Scientist: The target is the antitoxin Xre/MbcA/ParS-like toxin-binding domain-containing protein from Shewanella: MYQKAFYILGGKDFDFKDDSLLNIIQFLKIGLPEAMLDEAARLMGLNKKHVILLIGKASGSTSLKFVCRLSPNQSERMLMIIEVLAQAEQYHGNNAAALKWLNTPNLQLYNETPLNYLDTVMGIKLVSEELNKLSHGMTT

The starting nanobody, numbered sequentially, is: QVQLQESGGGLVQAGGSLRLSCVASGRTSGLFVMVWFRQAPGKERKFVAAIDVRFGYYAESVKGRFTISRDNAKNTVHLQMNSLKPEDTAVYYCHSEDALTKEEYWGKGTQVTVSS

Modelled complex:
């Protein structure tokens, strides 16, 4: 779960050697490094302010001395959004094509951009399911 | 438990470079943030640099001269120190805090001496 997103945001040097669900949950409770906001913005073609609108306001505060971390809620939301980006990249072949799709109104998504749905868990699921249909044909 | 061991200190002329290493051993799974501090004679211990996952953070006095990096496969953190100045002379300490238990770990330190 979230393995593609962790690799994309954390890089090759941050690879969960033990990627058990429990280790991922414990990492999320600590929160992602705040610097991952810059990486997410770059990958999504957005500014940091827009990324914050998608992942939500911080709920509670966790801070290690000398560094800032995202809240658990923001951290999980960011991973969910980057998993959708990874799914779109896999289908469309590259980042630029995936971003074009995310920013283009889509008839199957009620003439809204897929990006417009990514500010809620249900919207993320809707976009992910549309990508699943595209990847495997129309199934219901 | 966790042990931190620094190496790579020594004597160097101003303008020179050194590369410090900190090897973590034991149960390191909660050590997401690794920190370098330094302490000059008669001064308090001061923050130098930190690495969180792969993202480095630096004190203003070392920005652009020092680079922190990490090799997770070897449980090792490096501090590349370039353009060294006499004011960089200090004992350098590796530090980490387990993110879950809040237990703090310190190395024994390595001496860096920069002559003019």
């Amino acid at each position: 779960m979230y393995q593609k997103a962790f690799y994309i945001l954390g890089g090759k040097d941050f690879d969960f050697k033990d990627d058990s669900l429990l280790n991922i949950i414990q990492f999320l409770k600590i929160g992602l490094p705040e610097a991952m906001l810059d990486e997410a913005a770059r990958l999504m073609g957005l500014n940091k302010k827009h990324v914050i609108l998608l992942i939500g306001k911080a709920s509670g505060s966790t801070s290690l001395k000398f560094v800032c971390r995202l809240s658990p809620n923001q951290s999980e939301r960011m991973l969910m959004i980057i998993e959708v980006l990874a799914q779109a990249e896999q289908y469309h072949g590259n980042n630029a094509a995936a971003l074009k799709w995310l920013n283009t109104p889509n008839l199957q998504l009620y003439n809204e951009t897929p990006l417009n749905y990514l500010d809620t868990v249900m919207g993320i699921k809707l976009v992910s399911e549309e990508l699943n249909k595209l990847s495997h044909g129309m199934t219901t | 438990q966790v042990q931190l061991q620094e190496s790579g200190g020594g004597l160097v002329q101003a303008g020179g470079s050194l590369r410090l290493s900190c090897v973590a051993s034991g149960r390191t799974s909660g050590l997401f943030v690794m920190v370098w501090f330094r302490q000059a004679p008669g001064k308090e211990r001061k923050f130098v640099a930190a690495i969180d996952v792969r993202f480095g953070y630096y004190a203003e006095s070392v920005k652009g001269r020092f680079t922190i990096s990490r090799d997770n496969a070897k449980n090792t953190v490096h501090l590349q120190m370039n353009s060294l100045k006499p004011e960089d002379t200090a004992v350098y300490y590796c530090h980490s805090e387990d993110a879950l238990t809040k237990e703090e770990y310190w190395g024994k330190g390595t001496q860096v001496t920069v002559s003019s």

Colleague: Every structure and outcome here is computed, and none is confirmed by experiment.

Scientist: Take Phe55 to Trp in the nanobody's CDR2, where Phe rests against target Pro33, Ala35 and Met36. Is that predicted to improve on the starting design?

Colleague: No, it is roughly equal, so the start remains our reference. Trp covers the same residues, apparently gaining nothing from its larger ring.

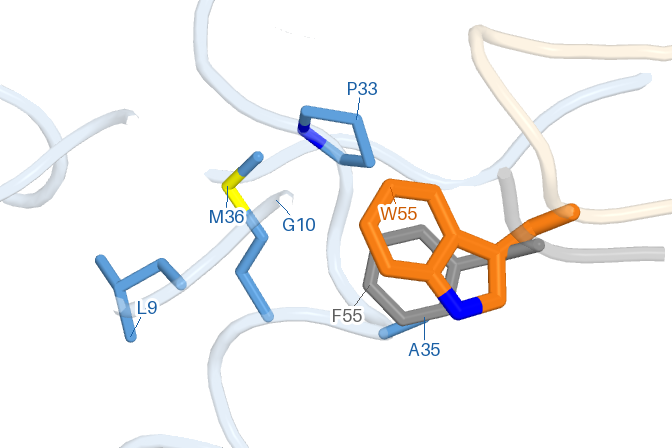
Phe55 to Trp near target Pro33, Ala35 and Met36, with the old side chain gray, the new one orange and target residues blue. These views use one predicted model apiece and draw its polar contacts as dashes; the text follows the consensus of the predictions, so the two can differ.

Scientist: CDR2's Asp52 touches target Pro33 and Val67 and forms a salt bridge with Arg69. Does Asp52 to Ser compromise recognition?

Colleague: Yes, severely, and the prediction finds no reliable binding position. Uncharged Ser cannot form that salt bridge, which probably anchors the loop.

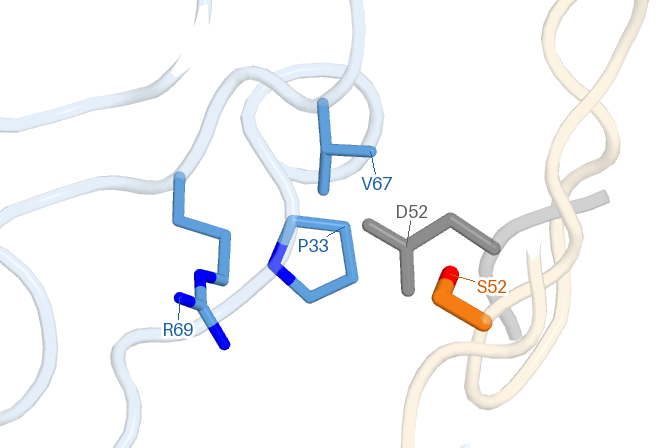
Asp52 to Ser beside target Pro33, Val67 and Arg69.

Scientist: Which way does predicted affinity move with Val53 to Leu? This CDR2 valine meets target Phe14 and Pro33.

Colleague: It stays about level, so Val stays. Leu additionally reaches target Phe6 and Phe27, but the nanobody's Arg54 loses a backbone hydrogen bond, perhaps offsetting the gain.

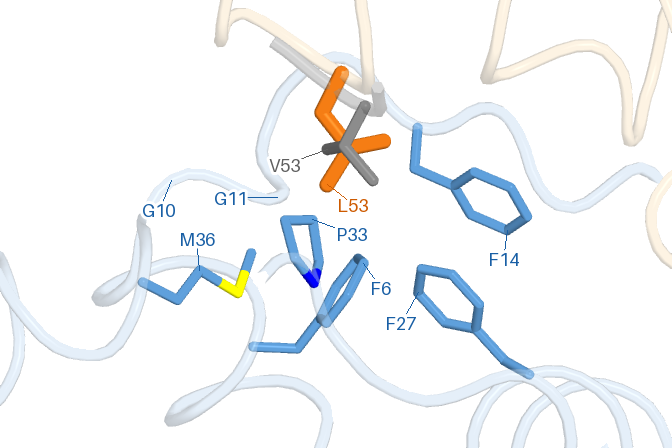
Val53 to Leu among target Phe6, Phe14, Phe27 and Pro33.

Scientist: Consider Phe32 to Val and Val35 to Ile in CDR1, plus Asp52 to Ser. Phe32 contacts target Phe14, Phe27 and Ile30, Val35 contacts Phe66, and Asp52 pairs with Arg69. Any improvement?

Colleague: No, a large predicted step backward, with uncertain docking. Ser52 does that alone, so we cannot judge the CDR1 mutations.

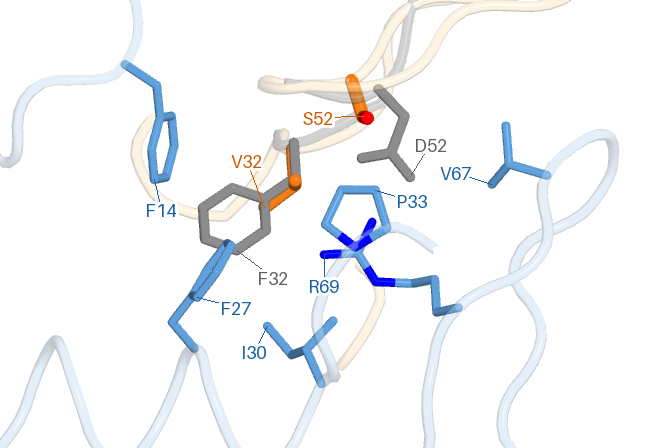
Phe32 to Val and Asp52 to Ser, overlaid on the earlier pose, near target Phe14, Phe27 and Arg69.

Scientist: Do Phe32 to Ile and Val53 to Arg compromise recognition? Both original residues lean on target Phe14.

Colleague: Yes, predicted recognition suffers, and no placement is trustworthy. A charge may be unwelcome on this hydrophobic surface, though either mutation could be responsible.

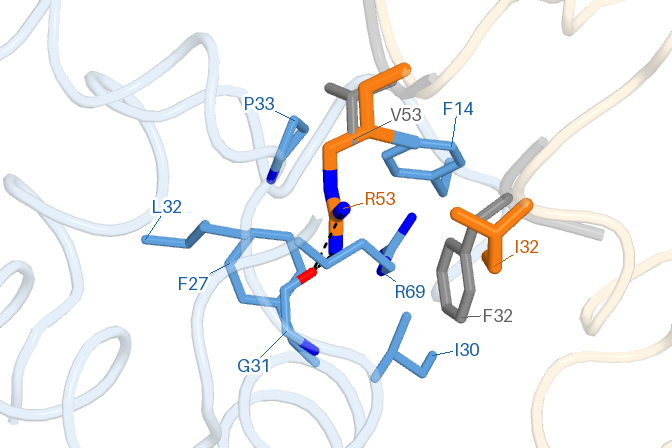
Val53 to Arg and Phe32 to Ile near target Phe14, Phe27, Ile30 and Pro33.

Scientist: Where does affinity go with Asp52 to Glu and Ala99 to Trp? Asp52 pairs with target Arg69, while Ala99 in CDR3 touches only Ile30.

Colleague: Upward, in the prediction, making this the reference. Glu keeps the salt bridge and reaches target Phe14, while Trp spreads across Phe16, Asn23, Gln26 and Phe27. Burying more surface while preserving the charge pair plausibly helps, but neither mutation is isolated.

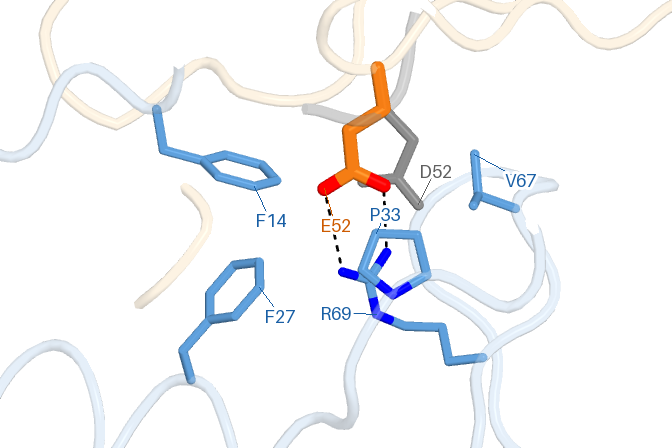
Asp52 to Glu near target Phe14, Pro33 and Arg69.

Scientist: In this reference, Phe55 contacts only target Ala35 and Met36. Is Phe55 to Trp an improvement here?

Colleague: Yes, a predicted improvement, and it carries forward. Trp recovers target Pro33 and adds Phe14. The larger ring seems useful once there is a gap to fill, whereas earlier Phe already reached Pro33.

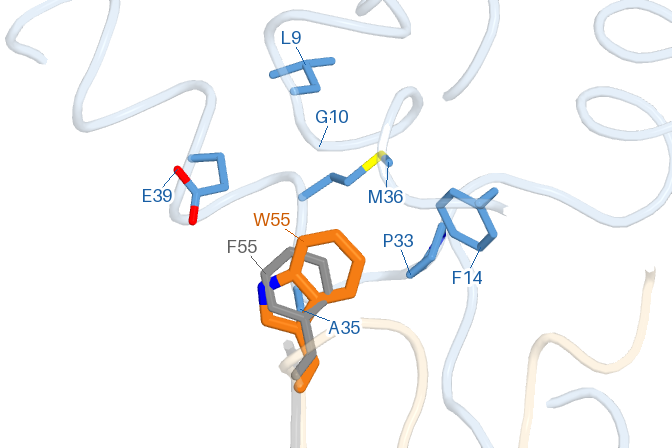
Phe55 to Trp near target Phe14, Pro33, Ala35 and Met36.

Scientist: Do Val53 to Met, Arg54 to Lys and Leu100 to Phe compromise recognition? Val53 touches target Asp13 and Phe14, Arg54 bridges to Asp13 and Glu39, and CDR3's Leu100 touches Gln26.

Colleague: Yes, the predicted loss is large. Met reaches target Phe6, Phe27 and Met36, and the new Phe still meets only Gln26. Lys keeps Glu39 but loses Asp13, perhaps because it lacks arginine's broad charged group. CDR1 also loses contact with target Asp15, so the cause is uncertain.

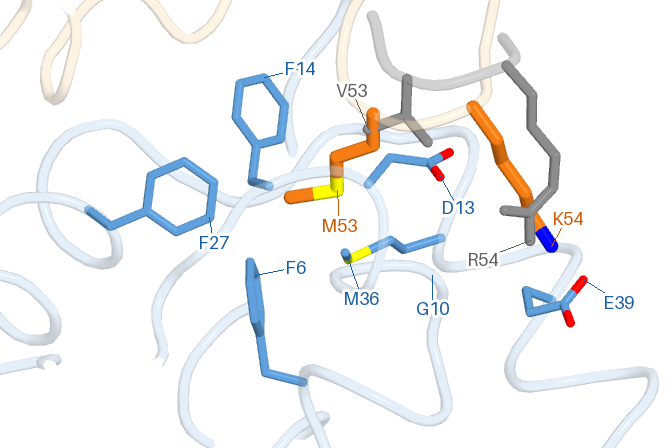
Val53 to Met and Arg54 to Lys near target Phe6, Asp13, Phe27 and Glu39.

Scientist: What about Val53 to Met and Leu100 to Phe with Phe32 to Pro? Phe32 currently lies against target Phe14, Asp15, Phe16 and Phe27. Which way does affinity move?

Colleague: It is predicted to rise, giving a new reference. Met53 nestles against target Phe6, Gly10, Gly11, Phe27 and Met36, and Phe100 covers Leu22, Asn23 and Gln26. Pro32 only grazes the target, but CDR1's Arg27 and Ser29 now engage target Asp19. Proline may reshape that loop, though the credit belongs to the combination.

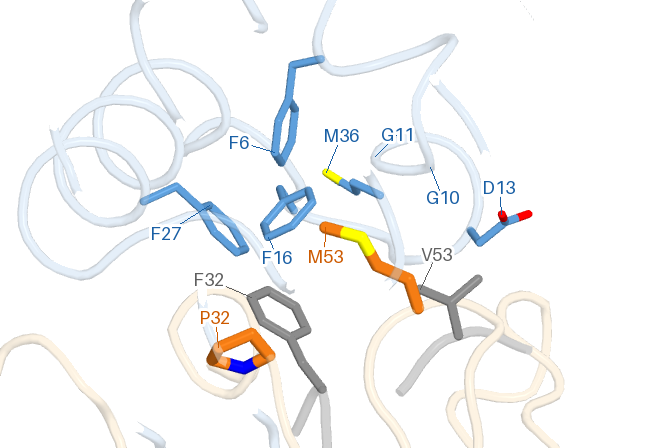
Val53 to Met and Phe32 to Pro near target Phe6, Gly10, Phe16 and Phe27.

Scientist: Are Tyr57 to Leu and Trp99 to Tyr an improvement? CDR2's Tyr57 rests on target Val67. Trp99 hydrogen-bonds to Asn23 and Gln26 and contacts Phe27, Ile30 and Leu64.

Colleague: No, the prediction is much worse. Leu shifts to target Phe66, while Tyr99 keeps only packing with Gln26 and Ile30, losing both hydrogen bonds. A single ring may be too small there, although Leu57 could also contribute.

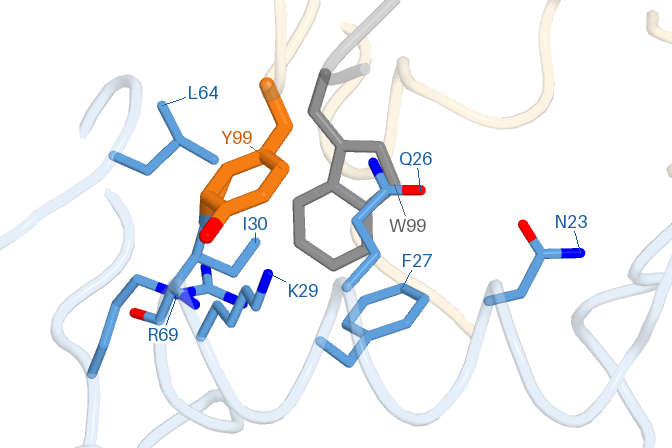
Trp99 to Tyr near target Asn23, Gln26, Phe27, Ile30 and Leu64.

Scientist: Do Pro32 to Phe and Phe100 to Trp compromise recognition? Pro32 skims target Phe14 and Phe27, and Phe100 covers Leu22, Asn23 and Gln26.

Colleague: Yes, predicted recognition falls sharply. Phe32 packs against target Phe14, Phe27 and Ile30, but Trp100 retains only Gln26, and the salt bridge to Asp19 disappears. Either bulkier residue might displace the loops.

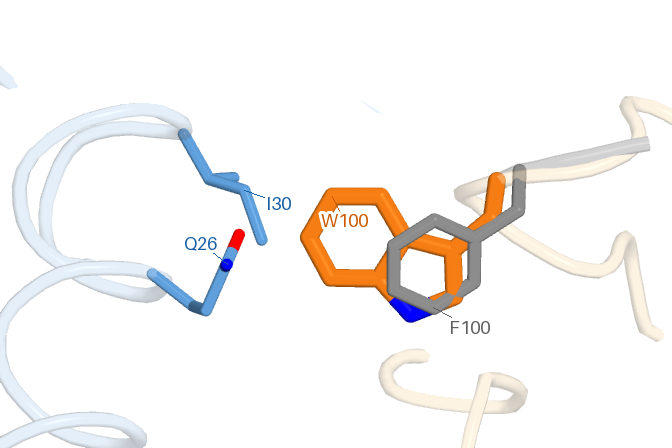
Phe100 to Trp near target Gln26 and Ile30, with the old binder overlaid on the new pose.

Scientist: Where does affinity go with Ser29 to Tyr, Tyr57 to Phe and Phe100 to Leu? Ser29 hydrogen-bonds to target Asp19 and Asn23 and touches Phe16 and Lys17. Tyr57 meets Val67, and Phe100 meets Leu22, Asn23 and Gln26.

Colleague: Steeply downward, as modelled. Tyr29 makes no lasting contact, Phe57 keeps target Val67, and Leu100 holds only Gln26. Tyr may not fit serine's tight polar site, but the mutations cannot be separated.

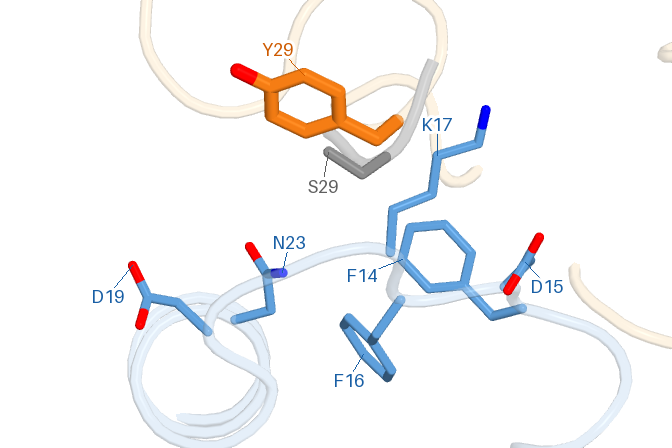
Ser29 to Tyr near target Phe16, Lys17, Asp19 and Asn23.

Scientist: Is Arg27 to Ile an improvement? That CDR1 arginine forms a salt bridge with target Asp19.

Colleague: No, a predicted step backward. Ile finds no stable partner, and the nanobody's Ser29 also lets go of target Asp19 and Phe16. The charge pair probably steadies this stretch of loop.

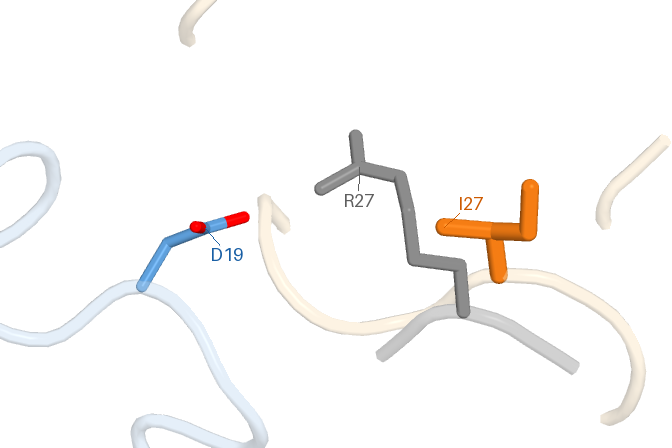
Arg27 to Ile beside target Asp19.

Scientist: Gly30 in CDR1 only brushes target Asn23. Does Gly30 to Leu compromise recognition?

Colleague: Yes, greatly, according to the prediction. Leu makes no consistent contact, and both the salt bridge and the hydrogen bond to target Asp19 vanish. Glycine may allow a backbone shape or close approach that Leu prevents.

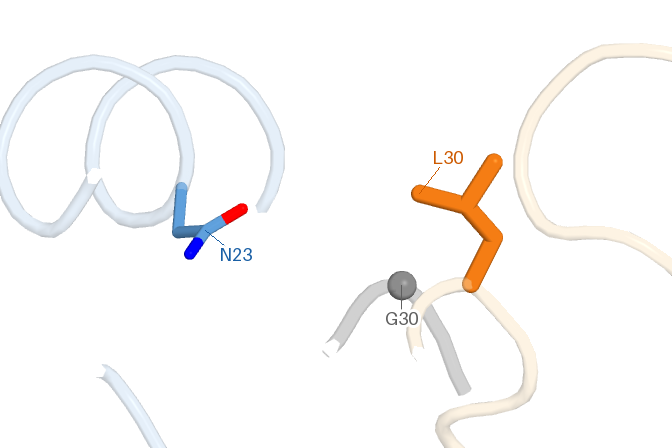
Gly30 to Leu beside target Asn23.

Scientist: Which way does affinity move with Tyr57 to Pro, given that Tyr rests on target Val67?

Colleague: Far downward, in the prediction. Pro contacts target Phe66 instead, and the nanobody's distant Ser29 loses its hydrogen bond to Asp19. Proline may distort the backbone, though local contacts don't explain that remote loss.

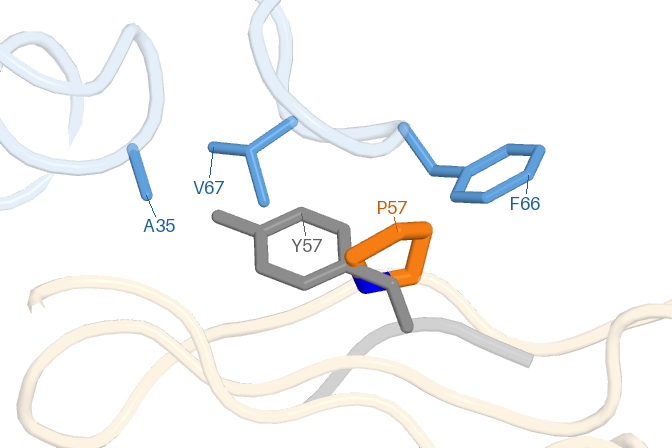
Tyr57 to Pro near target Ala35, Phe66 and Val67.

Scientist: Which design is best overall?

Colleague: The one carrying Phe32 to Pro, Asp52 to Glu, Val53 to Met, Phe55 to Trp, Ala99 to Trp and Leu100 to Phe. It is predicted to be far better than the start, with a confidently modelled interface: QVQLQESGGGLVQAGGSLRLSCVASGRTSGLPVMVWFRQAPGKERKFVAAIEMRWGYYAESVKGRFTISRDNAKNTVHLQMNSLKPEDTAVYYCHSEDWFTKEEYWGKGTQVTVSS

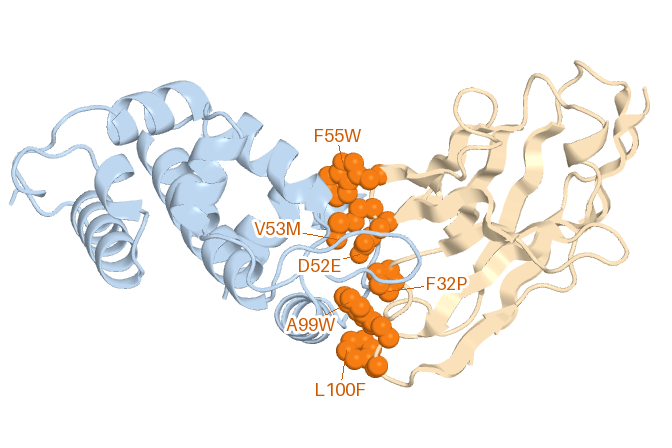
The final complex, with the target pale blue, the nanobody pale orange and side chains that differ from the start as orange spheres.

Scientist: So what does this target want from a binder?

Colleague: The predictions favor hydrophobic packing bordered by complementary charges. On the nanobody, that means an acid at 52 for target Arg69, Arg54 for Asp13 and Glu39, and Arg27 with small, polar Ser29 for Asp19.

For packing, they favor flexible Met53 against target Phe6 and Phe27, Trp55 over Pro33 and Met36, Trp99 beside Gln26 and Phe27, and Phe100 near Leu22. Several of these are supported only in combination. The nanobody's Tyr57 covers target Val67, while its Val35, Phe37 and Phe47 surround target Phe66.

They argue against losing the charge at 27 or 52, adding bulk at 30 or putting proline at 57. More tentatively, they discourage a charge at 53, Lys at 54, a smaller ring at 99, and large residues at 29 or 32 once CDR1 engages target Asp19.